Scientist: The target is a YhbY-family RNA-binding protein from Amygdalobacter: MTSKQRAFLIKLSHTLQANCQIGKAGLVEGNLQQLDAMLDKTELVKANVLPTFDTDLRDLANEIAKDIKAEVVIVIGRKIVFYRHSKELAKKGKALVLPR

The starting design is a 94-residue minibinder: SSVREELKRIVREVLKNDPEARERALEILENMSEKRLEMMLEIYNKLKDLVKDDKELAEFVVIAAMNAVVQAEDETAEQIVAKIRKAIEAARNQ

How does it sit?

Colleague: All structures and binding outcomes here are computed, not measured. The binder's helix 4 lays Phe60 against target Phe8, Lys11 and Leu12, and Ile63 against target Phe8 and Val97. Its Asn67 and Gln71 hydrogen-bond to the target backbone at Val97 and Lys94, respectively. Helix 5 meets target His14 and Thr15, while binder Asp18 and Glu20 hold the target's terminal Arg100.

Scientist: What is your verdict on the first trial, binder Glu56 to Trp with Ile63 to Val: help, hindrance or neither?

Colleague: A large predicted hindrance. Trp56 rests against target Lys11 but gives up the salt bridge, while the smaller Val63 still meets target Phe8 and Val97. Binder Arg24 and Leu57 also lose contacts. Neither substitution can be blamed alone.

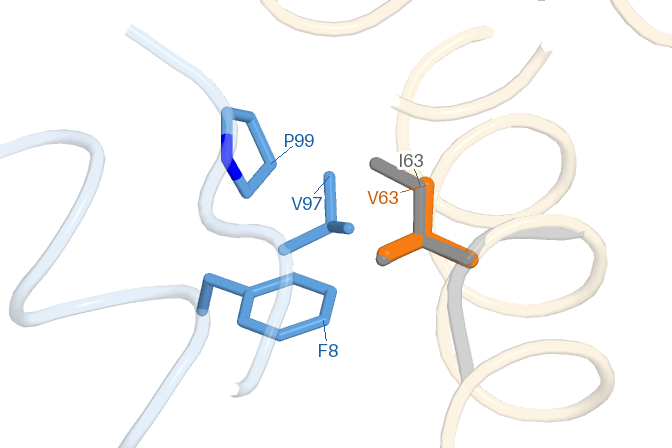
Ile63 to Val beside target Phe8, Val97 and Pro99, with the old side chain gray, the new orange and target residues blue. Throughout, dashed lines are the polar contacts of just the one model drawn; only those that persist from model to model count as bonds in the text.

Scientist: Up, down or flat: where does Gln71 to Trp take binding?

Colleague: Far down, in the prediction. Trp71 keeps the backbone bond to target Lys94 and adds packing against it and target Leu89, while binder Glu20 loses its salt bridge. The contacts don't readily explain such a drop.

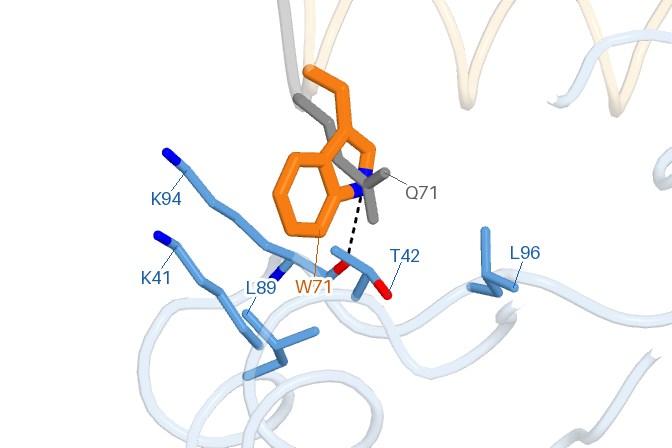
Gln71 to Trp near target Thr42, Leu89 and Lys94.

Scientist: Stronger or weaker with Glu20 to Asp, Ile28 to Val, Phe60 to Ser and Ala91 to Leu?

Colleague: Much weaker, as modelled, with no reliable placement on the target. Removing the ring that covers target Phe8, Lys11 and Leu12 is a plausible cause, but it isn't isolated.

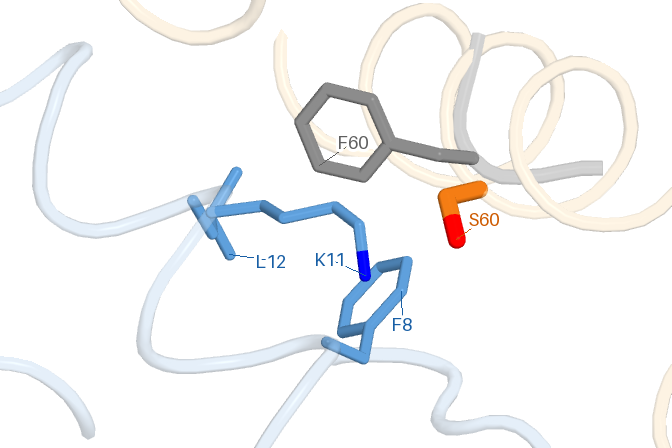
Phe60 to Ser, laid onto the earlier pose, with target Phe8, Lys11 and Leu12.

Scientist: Does Gln71 to Glu give the target a stronger partner than the running best?

Colleague: No, a far weaker one is predicted. The backbone bond to target Lys94 disappears, probably because glutamate lacks glutamine's hydrogen-bond donor. Binder Gln94 also loses its bond to target His14.

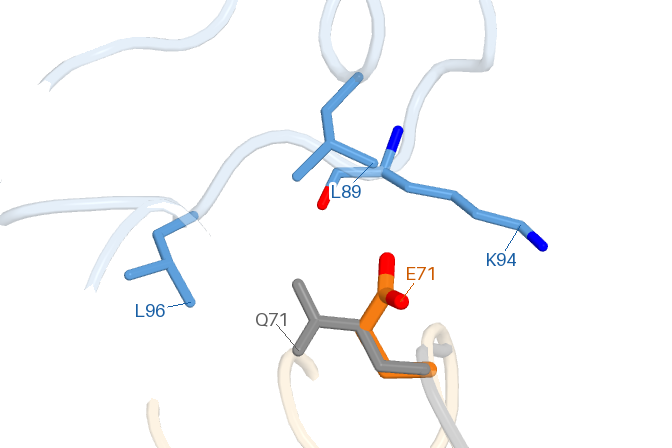
Gln71 to Glu near target Leu89, Lys94 and Leu96.

Scientist: What do Ser2 to Met and Glu20 to Gly do?

Colleague: They strengthen predicted binding, and both enter the running best. Position 2 has no lasting target contact either way, and Gly20 gives up the salt bridge to target Arg100, only grazing it. The contacts leave this gain unexplained.

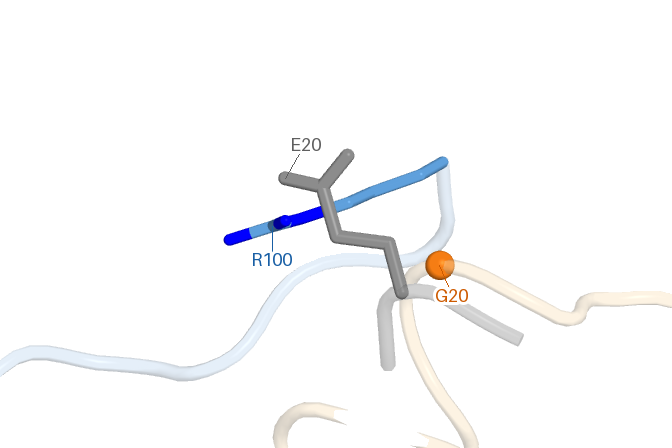
Glu20 to Gly beside target Arg100.

Scientist: Are Arg24 to Met and Val70 to Phe a help, a hindrance or neither?

Colleague: A major hindrance, as computed. Met24 keeps the contact with target Val97, and binder Ile28 joins it, but Phe70 only brushes target Lys94, where valine fits closely. The ring may be too bulky, though either substitution could be responsible.

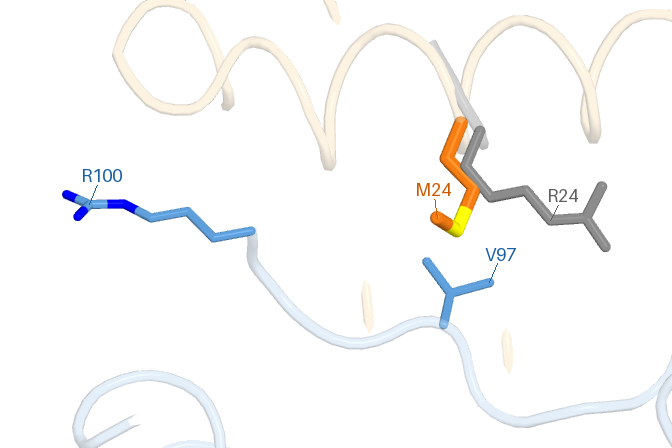
Arg24 to Met near target Val97 and Arg100.

Scientist: Up, down or flat for Ile63 to Trp with Ile84 to Arg?

Colleague: Sharply down, by prediction. Trp63 additionally reaches target Leu98 and Pro99, but binder Asp18 loses its backbone bond to target Arg100, and binder Met66 leaves target Val97. Arg84 puts a charge near the hydrophobic target Leu12. Crowding or that charge may outweigh the added packing.

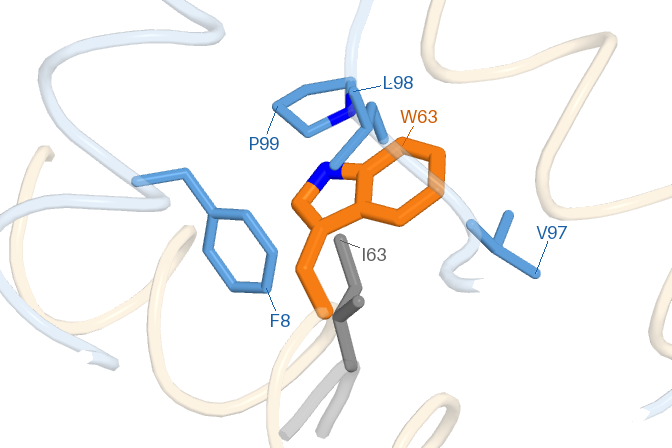
Ile63 to Trp among target Phe8, Val97, Leu98 and Pro99.

Scientist: Is binding stronger or weaker with Gln71 to Asn?

Colleague: Neither; it is modelled as about equal, so Gln71 stays. The shorter amide still bonds to the backbone of target Lys94, which probably explains the tolerance.

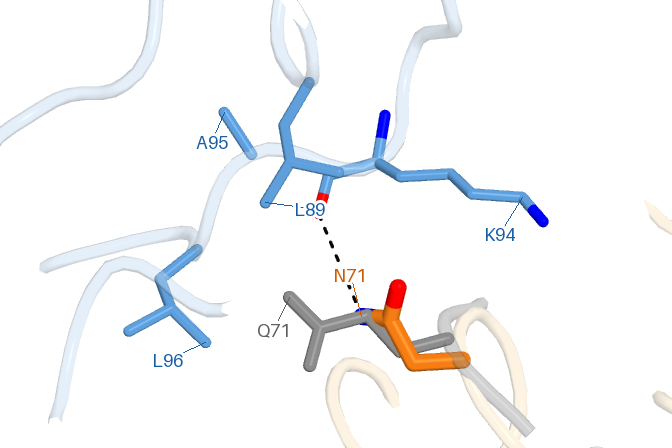
Gln71 to Asn near target Leu89, Lys94 and Leu96.

Scientist: Do Glu59 to Asp and Ala64 to Met make a stronger partner?

Colleague: No, a much weaker one is expected. Asp59 loses a marginal contact with target Lys4. Met64 presses against target Phe8 and Leu12, which alanine only skims, while binder Ala87 comes off target His14. The added bulk may wedge the surfaces apart, though it isn't tested alone.

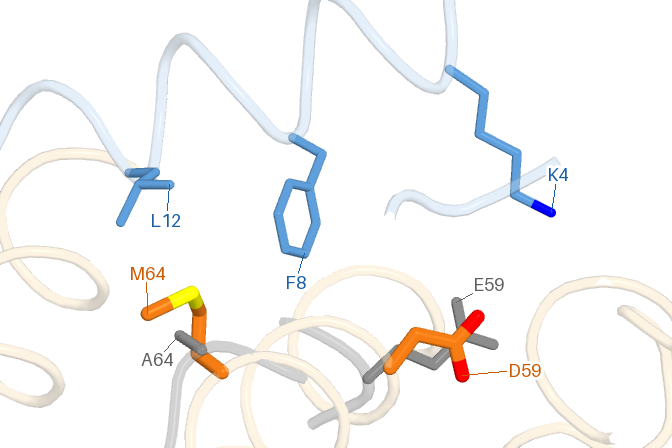
Ala64 to Met and Glu59 to Asp with target Lys4, Phe8 and Leu12.

Scientist: What does Ala68 to Met do?

Colleague: It strengthens computed binding and joins the running best. Alanine has no stable target contact, whereas methionine reaches target Thr15. Its flexible, nonpolar chain plausibly fills spare room beside the threonine.

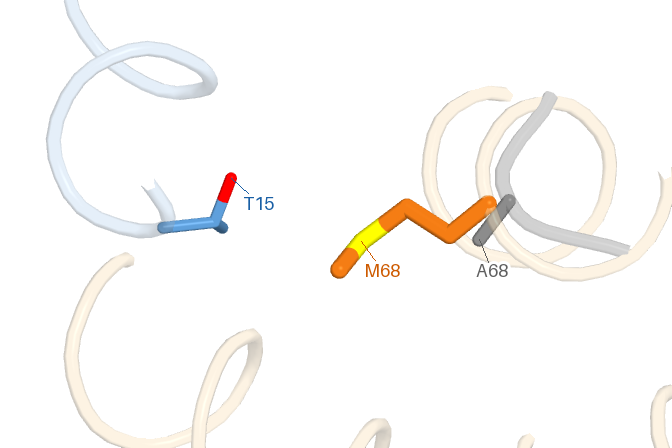
Ala68 to Met beside target Thr15.

Scientist: Your verdict on Phe60 to Tyr with Asn67 to Asp?

Colleague: A severe predicted hindrance, leaving no trustworthy pose. Tyrosine adds a hydroxyl to the ring lying against target Phe8 and Leu12, and aspartate removes the amide that bonds to the backbone of target Val97. Either could be costly.

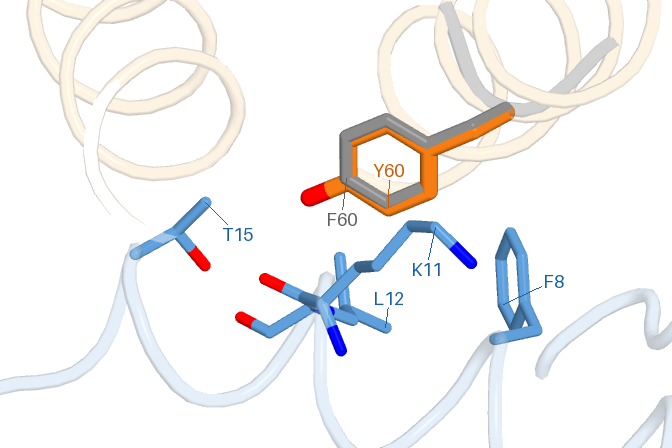
Phe60 to Tyr, laid onto the earlier pose, with target Phe8, Lys11, Leu12 and Thr15.

Scientist: Up, down or flat for Asp18 to Ser, Met66 to Val, Gln71 to Arg and Ile88 to Val?

Colleague: Up, in the prediction, and all four carry forward. Arg71 keeps the bond to target Lys94 and adds a backbone bond to target Thr42, packing against target Leu96 and a salt bridge with target Glu43. Ser18 leaves the target's tail and swaps a salt bridge with target Lys4 for a hydrogen bond. Val66 loosens from target Val97, and Val88 stays off the interface. Binder Arg24 and Ile63 gain contacts while Val70 loses its packing, so the credit cannot be assigned.

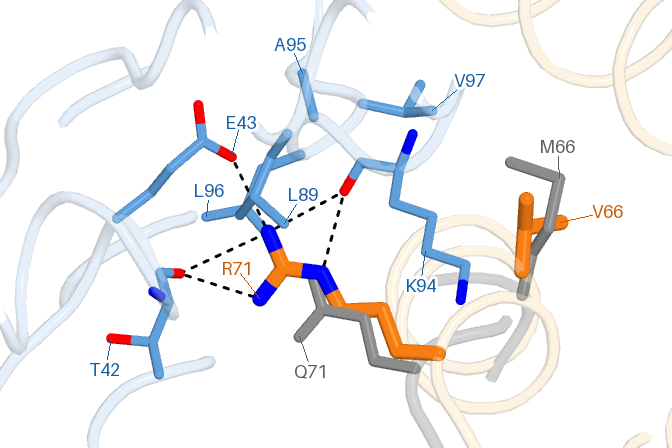
Gln71 to Arg and Met66 to Val with target Thr42, Glu43, Lys94, Leu96 and Val97.

Scientist: Stronger or weaker with Glu56 to Asp and Ile84 to Ser?

Colleague: About equal, as modelled, and neither is kept. Asp56 loses the salt bridge to target Lys11, and binder positions 84 and 68 both lose touch with target Thr15. The contacts don't show why this costs so little.

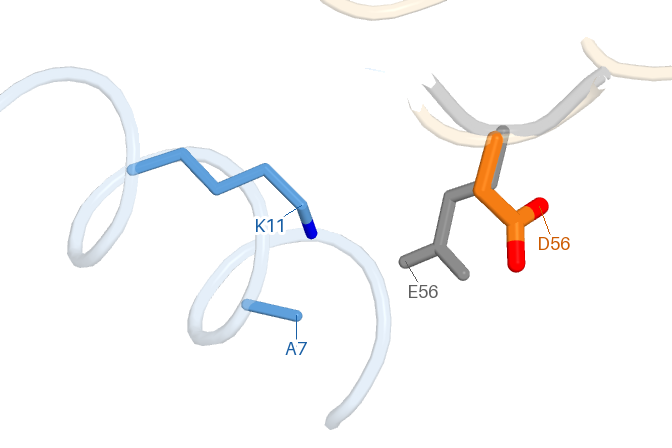
Glu56 to Asp near target Ala7 and Lys11.

Scientist: Do Ala64 to Ile and Lys86 to Leu give a stronger partner?

Colleague: No, a far weaker one, by prediction. Ile64 meets target Leu12, but binder Met68 leaves target Thr15, and Leu86 loses faint contacts with target His14 and Gln17. Both trials enlarging Ala64 fare badly, suggesting limited room, though each includes another substitution.

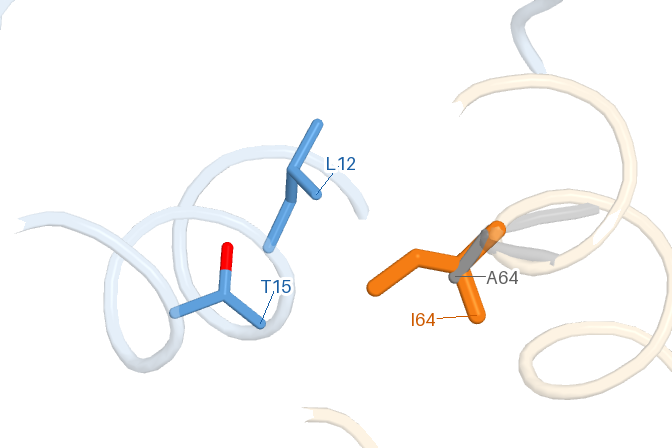
Ala64 to Ile beside target Leu12 and Thr15.

Scientist: What do Met68 to Phe and Arg71 to Gln do?

Colleague: Nothing notable; predicted binding holds steady and the running best stands. Phe68 covers target Leu12 as well as Thr15, while Gln71 retains only the bond to target Lys94, where binder Val70 settles again. Gains may offset losses, or arginine's extra contacts may matter little.

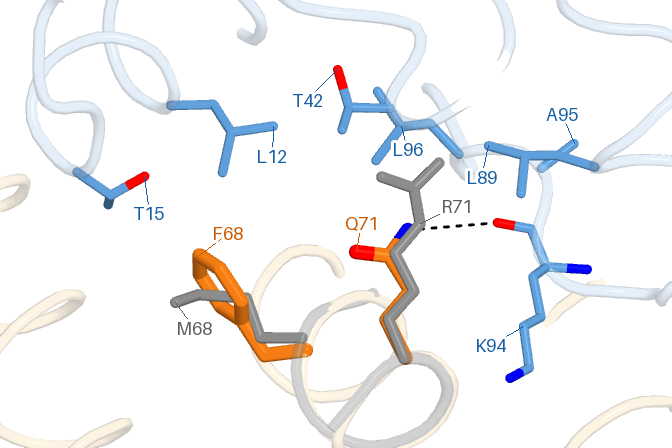
Arg71 to Gln and Met68 to Phe with target Leu12, Thr15, Thr42 and Lys94.

Scientist: Is Ala90 to Arg a help or a hindrance?

Colleague: Neither, really, as computed, so alanine stays. Both rest against target His14. Arginine also brings its positive charge near target Lys46, perhaps cancelling any benefit.

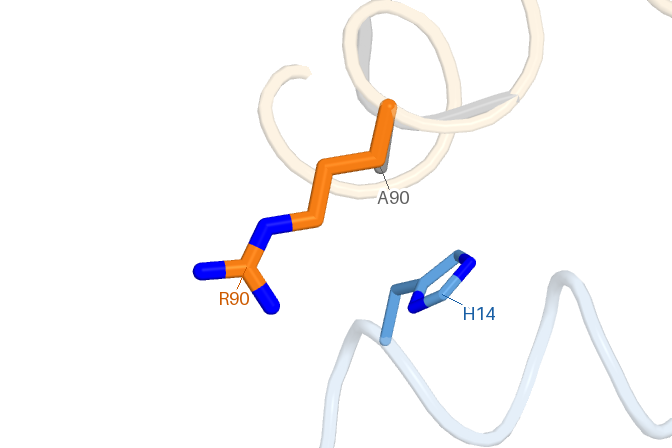
Ala90 to Arg beside target His14.

Scientist: Up, down or flat for Lys86 to Arg?

Colleague: Flat, in the prediction, and lysine stays. It skims target His14 and Gln17, while arginine skims only His14. Keeping the charge at such a peripheral site probably changes little.

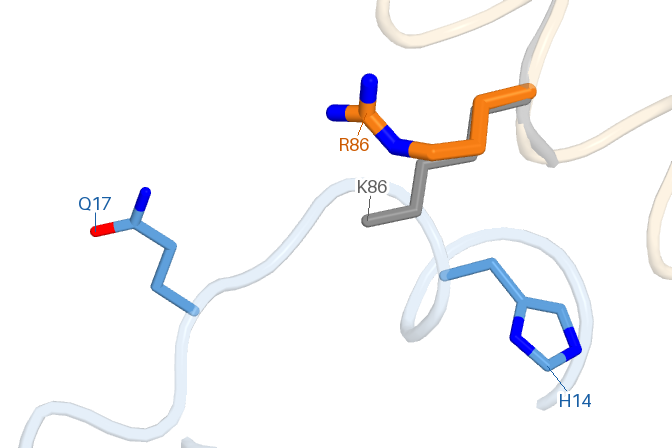
Lys86 to Arg near target His14 and Gln17.

Scientist: Which design is best overall?

Colleague: The one carrying Met2, Ser18, Gly20, Val66, Met68, Arg71 and Val88. It has a confidently modelled interface and is predicted to bind far better than the start: SMVREELKRIVREVLKNSPGARERALEILENMSEKRLEMMLEIYNKLKDLVKDDKELAEFVVIAAVNMVVRAEDETAEQIVAKIRKAVEAARNQ

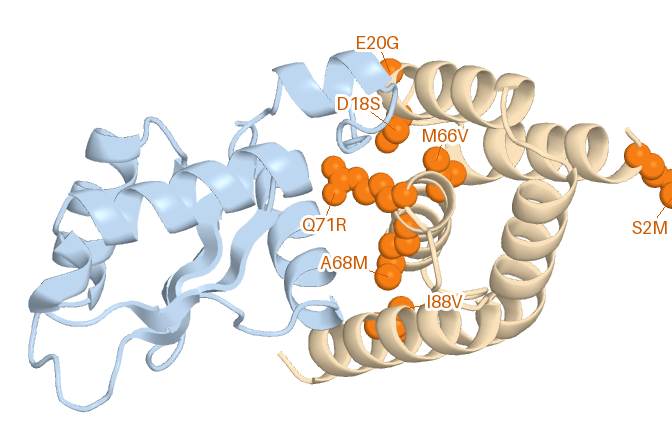
The final complex, with the target pale blue, the binder pale orange and side chains that differ from the start as orange spheres.

Scientist: What does this target want from a binder?

Colleague: The predictions favor a hydrophobic centre on helix 4, with Phe60 and Ile63 covering target Phe8, Leu12 and Val97, and a larger nonpolar residue at 68 reaching target Thr15. Alongside, they favor hydrogen bonds to the target backbone, from Asn67 and from arginine, glutamine or asparagine at 71. The salt bridges from binder positions 20 and 56 appear dispensable.

They disfavor glutamate or tryptophan at 71. Less certainly, because those substitutions come in groups, they disfavor bulk at 64 or 70, resizing Ile63, a more polar residue at 60 and an acid at 67.